User: The target is a tyrosine specific protein phosphatases domain-containing protein from Mycobacteriales.

Target sequence: MTATPSWPHDTRLHAWWVTPGLLAGEYPGDRDRDSAREKIDLLAEAGITAIVDLTTPQDRLRPYVDLLPDTITRSAFPIPDLGVIDDAGYDDIVAHIRAEIAAGGRVYVHCWGGVGRTSTVIACVLGADGFDHGHALERIAELRAGTRKSHRRFLQSGAQQELVARRLGARD

Starting minibinder: GLRERLRIIQAQIDAAAARLRQAALDSPLDEDSYNNMSPAMRFWRRRVNELLDEYEETDAEIRRQ

Backbone model:
């Protein structure tokens, strides 16, 4: 399988498929409950079964968990905006994502904007799949090309850049 | 040179990000704060975005050379 499916709803909910089982994107809630419900419906229609939520209370985002259908679970792995967590935290996130996909599920990983924290996690997933640092960054750039946020640099803080380089760059 | 400018801009991004995090911690969490940033949070969020734009423009200039 060499082709990743297209996400046709980018103007309504910014997202991009990493693999057929893994979608990355922005916070799928909203202050307006009808708008949040519409975004959640897009994820359900795409077959998402598990959400990995990287947001923190400090992001000031209205919770959406009460809008989820019974077919979608949410697991919280909070990461500070423009920041990182420790390696054990990323190990836990990667293991959770891989376990959900291995069980036949389809995972949605998000932060607020779907750019910095989300792409850091995606880089860690690609590293666990055997990508070295350069190839992982190139793949993420390719997957994000053509999205409405492709212009925004995806490893936004020095901490995010250093973490990804360290976890993936040590693979001689 | 332009690469030194990138290093300086990155340090400014990281400093502004720390200010944004502190502004968020300084603001009370209640039901009326959802999807609503304090004035300080809005200021530092805008500053981070401006610096990210500056980084991207400087990096693009390096690639043009």
């Amino acid at each position: 399988m060499t082709a990743t499916p297209s996400w046709p709803h980018d103007t309504r909910l910014h997202a991009w498929w990493v693999t057929p089982g893994l979608l990355a994107g922005e916070y799928p809630g909203d202050r307006d409950r009808d708008s949040a419900r519409e975004k959640i419906d897009l994820l359900a229609e795409a077959g998402i079964t598990a959400i990995v939520d990287l947001t923190t209370p400090q992001d000031r985002l209205r919770p959406y968990v009460d809008l989820l259908p019974d077919t979608i679970t949410r697991s919280a792995f909070p990461i500070p905006d423009l920041g990182v967590i420790d390696d054990a935290g990323y190990d836990d996130i990667v293991a959770h994502i891989r376990a959900e996909i291995a069980a036949g599920g389809r995972v949605y990983v998000h932060c607020w904007g779907g750019v910095g924290r989300t792409s850091t996690v995606i880089a860690c997933v690609l590293g666990a799949d055997g990508f070295d640092h350069g190839h992982a960054l190139e793949r993420i750039a390719e997957l994000r090309a053509g999205t409405r946020k492709s212009h925004r640099r995806f490893l936004q803080s020095g901490a995010q850049q250093e973490l990804v380089a360290r976890r993936l760059g040590a693979r001689d | 040179g332009l690469r030194e400018r990138l290093r300086i801009i990155q340090a400014q991004i990281d400093a502004a990000a720390a200010r944004l995090r502190q502004a968020a911690l300084d603001s009370p969490l209640d039901e009326d704060s959802y999807n609503n940033m304090s004035p300080a949070m809005r200021f530092w969020r805008r500053r981070v975005n401006e610096l990210l734009d500056e980084y991207e423009e400087t990096d693009a200039e390096i690639r043009r050379q």

All structures and binding outcomes here are computed predictions, not measurements.

Is predicted binding lower or higher after L29P?

Advisor: Neither; it is essentially the same. Like leucine, proline in this binder loop rests against the target's Pro57 and Arg60. Binder Ser33 gains a hydrogen bond to Arg60 while the Ala24 backbone loses one, perhaps an even trade. The start remains the running best.

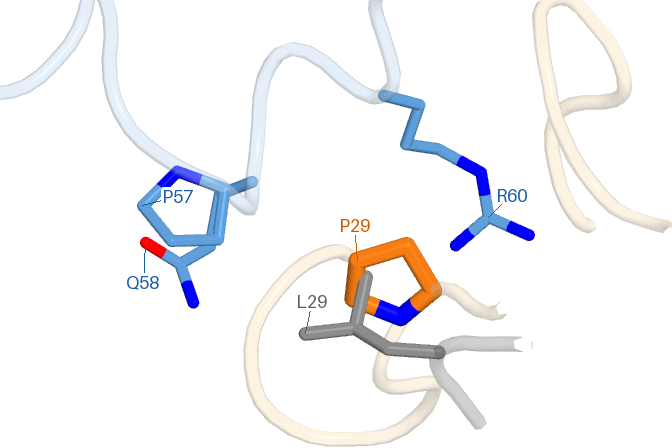
L29P beside target Pro57, Gln58 and Arg60, with the old side chain gray, the new one orange and target residues blue. The close-ups each come from a single predicted structure, whose polar contacts are dashed; the text goes by what most predictions agree on, which may be fewer bonds.

User: In what direction, if any, would L29F move binding?

Advisor: Predicted binding stays put, so Leu29 remains. Phenylalanine touches target Arg60 but not Pro57. The binder's loop gains contacts elsewhere and its Glu56 loses packing against target Arg152, with no evident net benefit.

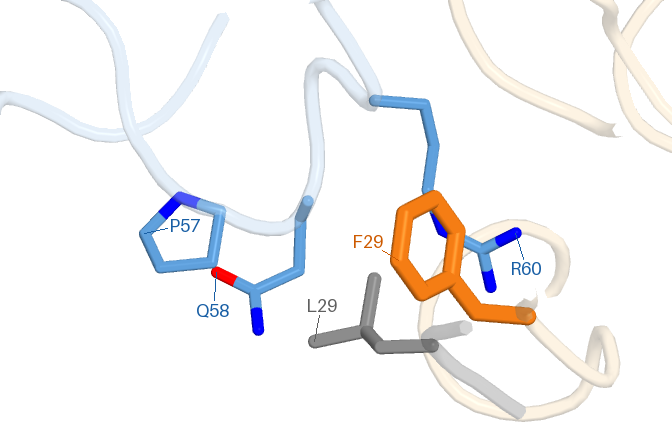
L29F beside target Pro57, Gln58 and Arg60.

User: Weaker or stronger: the binder with V48F and E56D?

Advisor: Weaker, by prediction, so neither is kept. In the binder's second helix, Glu56 forms a salt bridge with target Arg152 and a hydrogen bond to the Arg153 backbone. The shorter aspartate loses both. Phe48 keeps valine's contact with target Leu82 and adds Gln156. Lost reach at position 56 is a plausible cause, though the mutations are not separated.

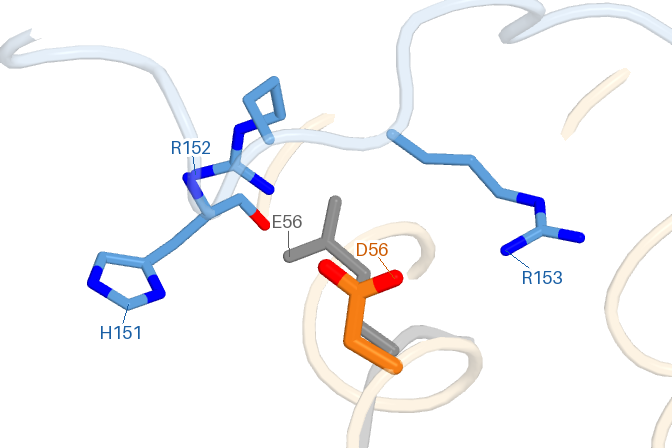
E56D beside target His151, Arg152 and Arg153.

User: What is the expected affinity change with Q10D and V48K?

Advisor: A large decrease, and both are dropped. The design has no reliable bound arrangement, so only the old contacts offer clues. Gln10, in the binder's first helix, hydrogen-bonds to target Arg153, Gln161 and the Gln156 backbone. Aspartate may fail to sustain that network, while lysine would put a charge beside the target's hydrophobic Leu82.

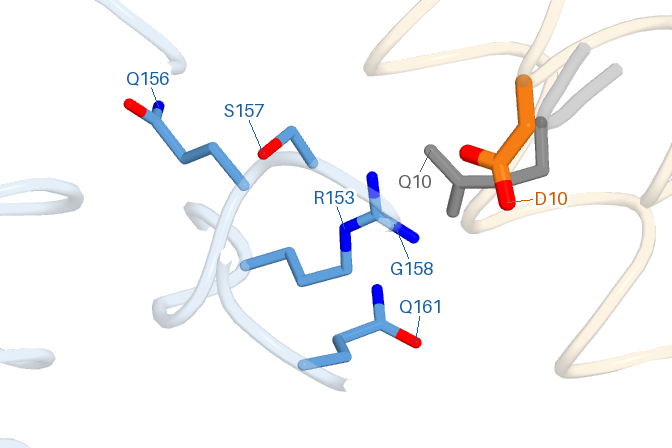
Q10D beside target Arg153, Gln156 and Gln161.

User: How would you characterise the impact of D14F and E56K on the bound state?

Advisor: The modelled bound state is greatly destabilised, with no dependable placement, and neither is kept. Phenylalanine cannot reproduce binder Asp14's hydrogen bond to the target's Gly158 backbone, and Lys56 would face the like-charged target Arg152 and Arg153. Either could be responsible.

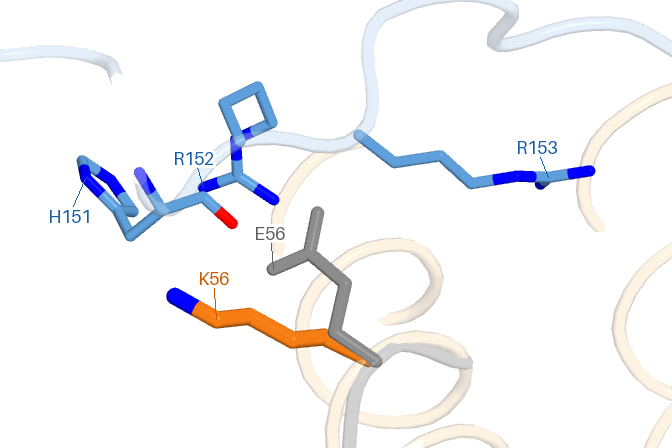
E56K laid onto the earlier design's pose, beside target His151, Arg152 and Arg153.

User: Sort D14L into one of three bins: stronger binder, weaker binder, or no change.

Advisor: A far weaker binder, as predicted, so Asp14 stays. Placement is again uncertain. One mutation suffices here, suggesting that this first-helix position needs a polar partner for the target's Gly158 backbone, which neither leucine nor phenylalanine supplies.

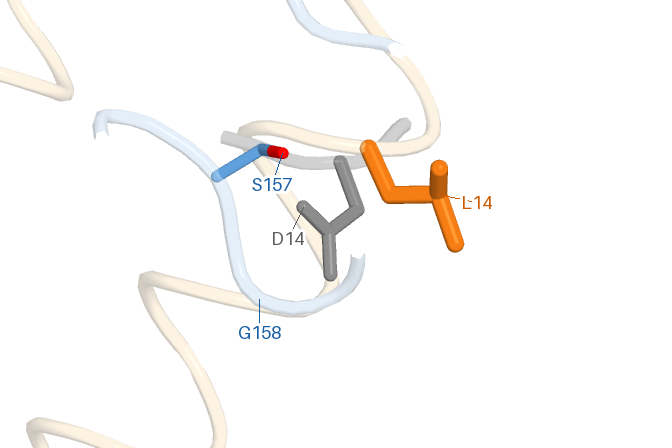
D14L beside target Ser157 and Gly158.

User: Is predicted binding lower or higher after S27A?

Advisor: Higher, and this design becomes the running best. The loop residue hydrogen-bonds to target Arg60 through its backbone both before and after losing its hydroxyl, so the contacts do not explain the gain.

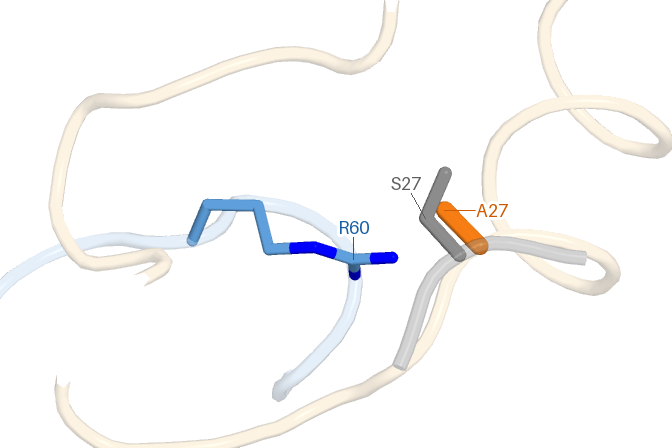
S27A beside target Arg60.

User: Which way, if any, would I13L with A24E move binding?

Advisor: Downward, in the prediction, so neither carries forward. Both lie in the first helix, where either residue at position 13 only grazes target Gln156. Glu24 still touches target Gln58 but loses alanine's backbone hydrogen bond to Arg60. Binder Asn35 also loses its bond to Arg60, although Pro28 gains one. The larger side chain may disturb this backbone fit.

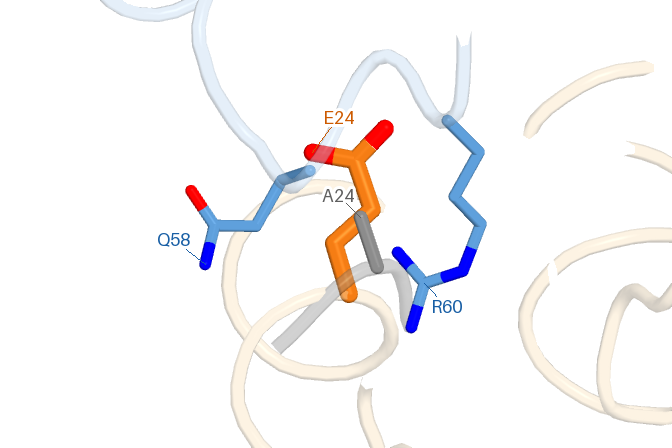
A24E beside target Gln58 and Arg60.

User: Weaker or stronger: the binder with R21Q and Y34I?

Advisor: Stronger, by prediction, and both join S27A in the running best. In the first helix, Arg21 hardly reaches target Pro80, whereas Gln21 hydrogen-bonds to the target's Asp81 backbone. In the loop, Ile34 keeps tyrosine's contact with target Arg62 but gives up Pro63. Binder Pro28 also gains a backbone bond to target Arg60, and Leu29 reaches target Gln58. Neither mutation can take sole credit.

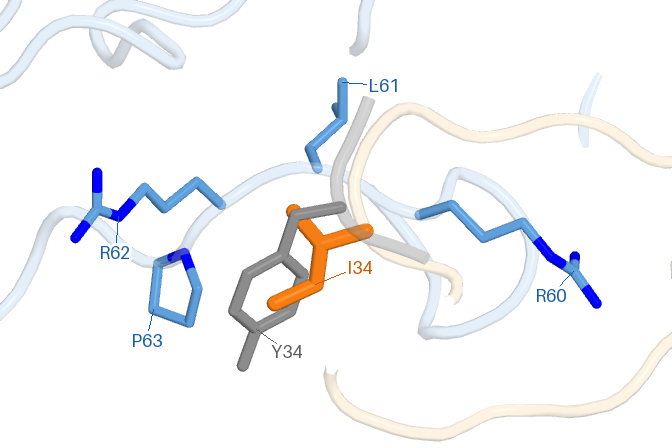
Y34I beside target Arg60, Leu61, Arg62 and Pro63.

User: What is the expected affinity change for I13L alone?

Advisor: None to speak of, so Ile13 stays. Leucine merely brushes target Ser157 as well as Gln156. This points to A24E as the likelier problem in the earlier pair, though the running best has since changed.

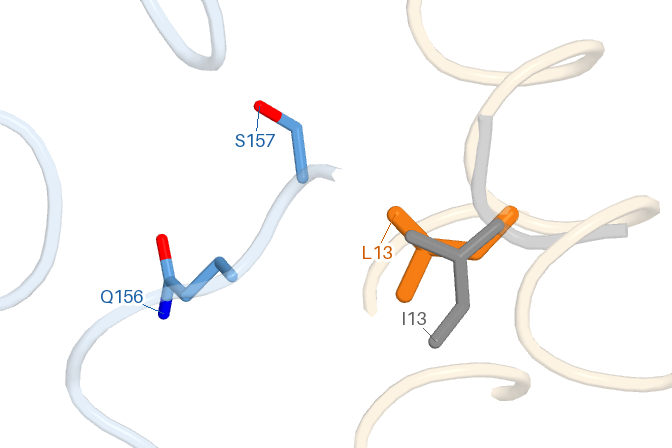
I13L beside target Gln156 and Ser157.

User: How do N49Q and D53Q affect the bound state?

Advisor: It is predicted to be destabilised, and both are dropped. In the second helix, position 49 stays marginal to target Arg152, while neutral Gln53 loses aspartate's salt bridge to it. Binder Leu52 loses contact with that arginine too. The missing charge is the likeliest explanation, though it is not isolated.

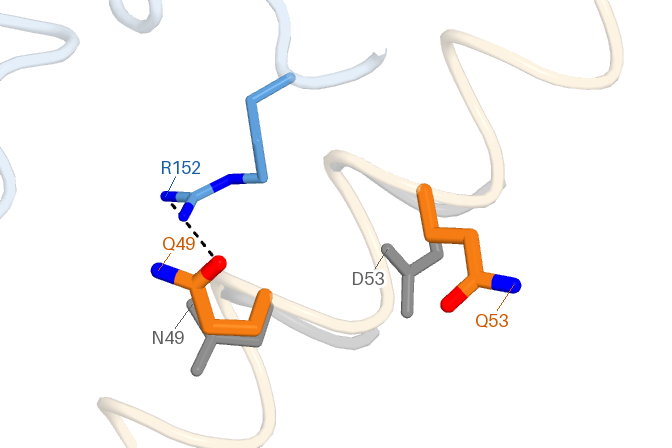
N49Q and D53Q beside target Arg152.

User: Which bin fits N35G: stronger binder, weaker binder, or no change?

Advisor: Stronger binder, as modelled, so N35G joins the running best. Asparagine lies against target Arg31, whereas glycine hydrogen-bonds to it through the backbone and retains the backbone pairing with target Arg60. Glycine's conformational freedom may help the loop make both bonds.

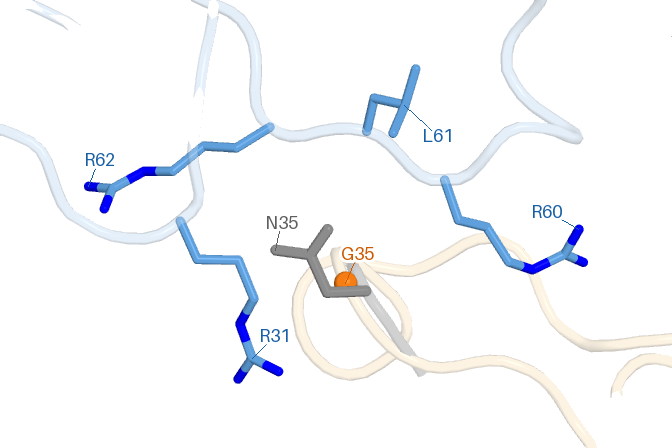
N35G beside target Arg31, Arg60, Leu61 and Arg62.

User: Is predicted binding lower or higher after F43H?

Advisor: Neither, and Phe43 stays. Neither ring makes a lasting target contact from this second-helix position, which probably explains the tolerance.

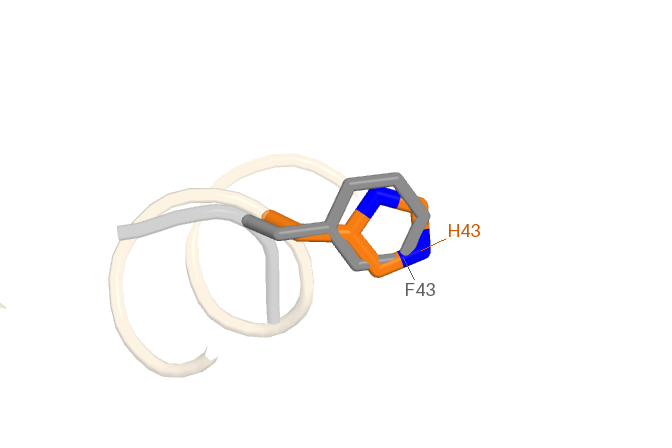
F43H on the binder, with no target residue close enough to draw.

User: In what direction, if any, would R19Q move binding?

Advisor: No real movement is predicted, and the running best stands. This first-helix position has no persistent target partner, whether charged or neutral.

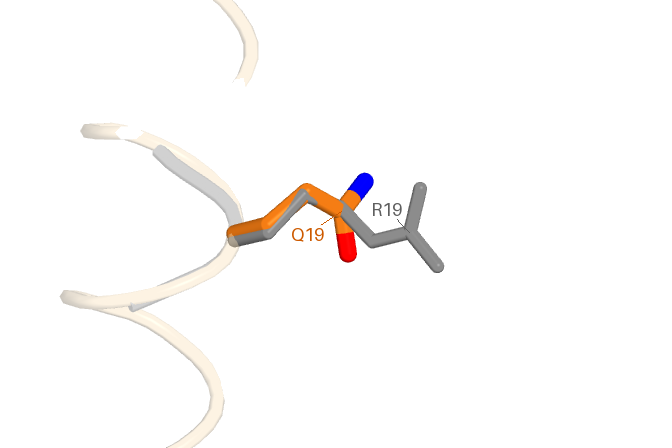
R19Q on the binder, with no target residue close enough to draw.

User: Weaker or stronger: the binder with L25S and G35D?

Advisor: Weaker, by prediction, so neither is kept. Serine loses Leu25's packing from the first helix onto target Gln58, and binder Ala24 loses its backbone bond to target Arg60. Asp35 trades glycine's backbone bond to target Arg31 for packing and a salt bridge. A new charge pair thus does not guarantee a better design, and either mutation could be costly.

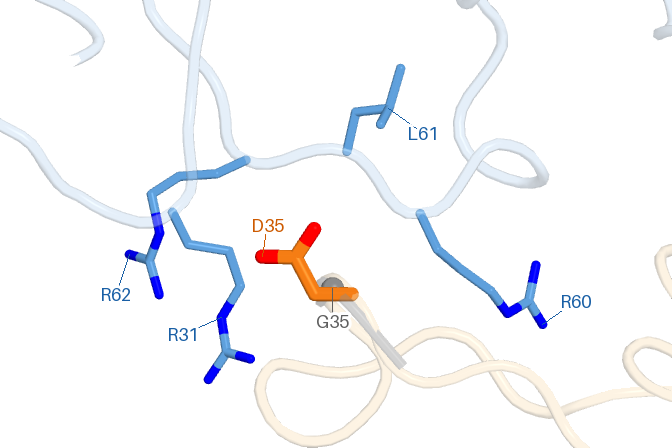
G35D beside target Arg31, Arg60, Leu61 and Arg62.

User: What is the expected affinity change with L25N and S33M?

Advisor: A decrease, and both are dropped. Asn25 only skims target Gln58, and binder Ala24 stops packing against it. Loop position 33 hardly meets target Arg60 before or after. Both designs with a polar residue at 25 fare worse, suggesting leucine's nonpolar bulk matters, though each carries a second mutation.

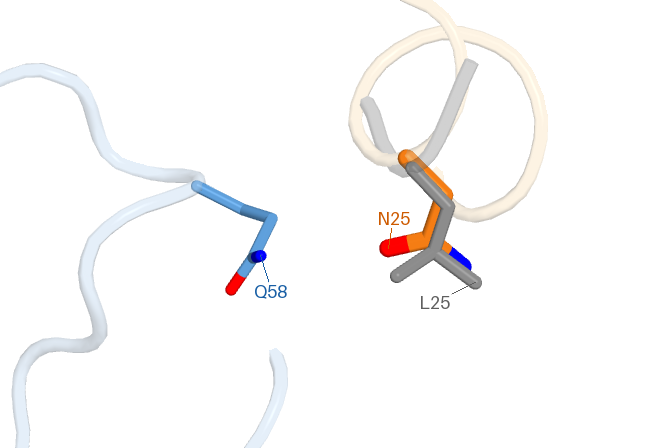
L25N beside target Gln58.

User: How would you characterise the impact of R45E on the bound state?

Advisor: The modelled bound state is destabilised, so Arg45 stays. From the second helix, arginine forms a salt bridge with target Asp81. Glutamate loses it, only grazes target Trp112, and may be repelled by the aspartate.

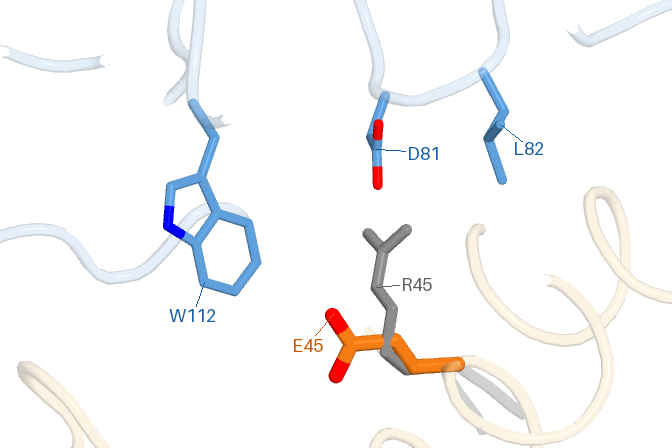
R45E beside target Asp81, Leu82 and Trp112.

User: Which design is best overall, and what does this target want?

Advisor: The best carries R21Q, S27A, Y34I and N35G. It is predicted to bind far better than the start, with a confidently modelled interface.

Its sequence: GLRERLRIIQAQIDAAAARLQQAALDAPLDEDSIGNMSPAMRFWRRRVNELLDEYEETDAEIRRQ

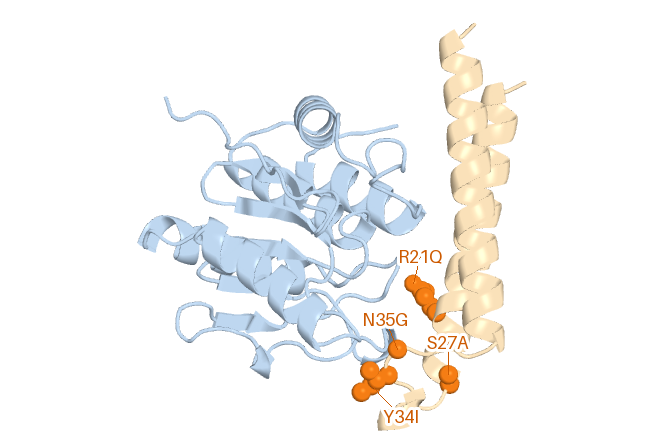
The final complex, with the target pale blue, the binder pale orange and side chains that differ from the start as orange spheres.

In the binder's first helix, the predictions favor polar partners for the target's backbone: Gln10 for Gln156, Gln21 for Asp81 and, most clearly, Asp14 for Gly158. In the second, they favor complementary charges, with Arg45 facing target Asp81, and Asp53 and Glu56 facing target Arg152.

Nonpolar binder residues supply packing: Ala17 and Val48 on target Leu82, Ala24 and Leu25 on target Gln58, and Leu52 on target Arg152 and Gln156. The loop holds target Arg60 and Arg31 through backbone hydrogen bonds, with small residues favored at 27 and 35.

The predictions argue against hydrophobic residues at binder position 14 and charge reversal at 45. Less certainly, since the evidence comes from paired mutations, they discourage adding charge at 10, 24 or 48, making 25 polar, neutralising 53, and shortening or reversing the charge of Glu56.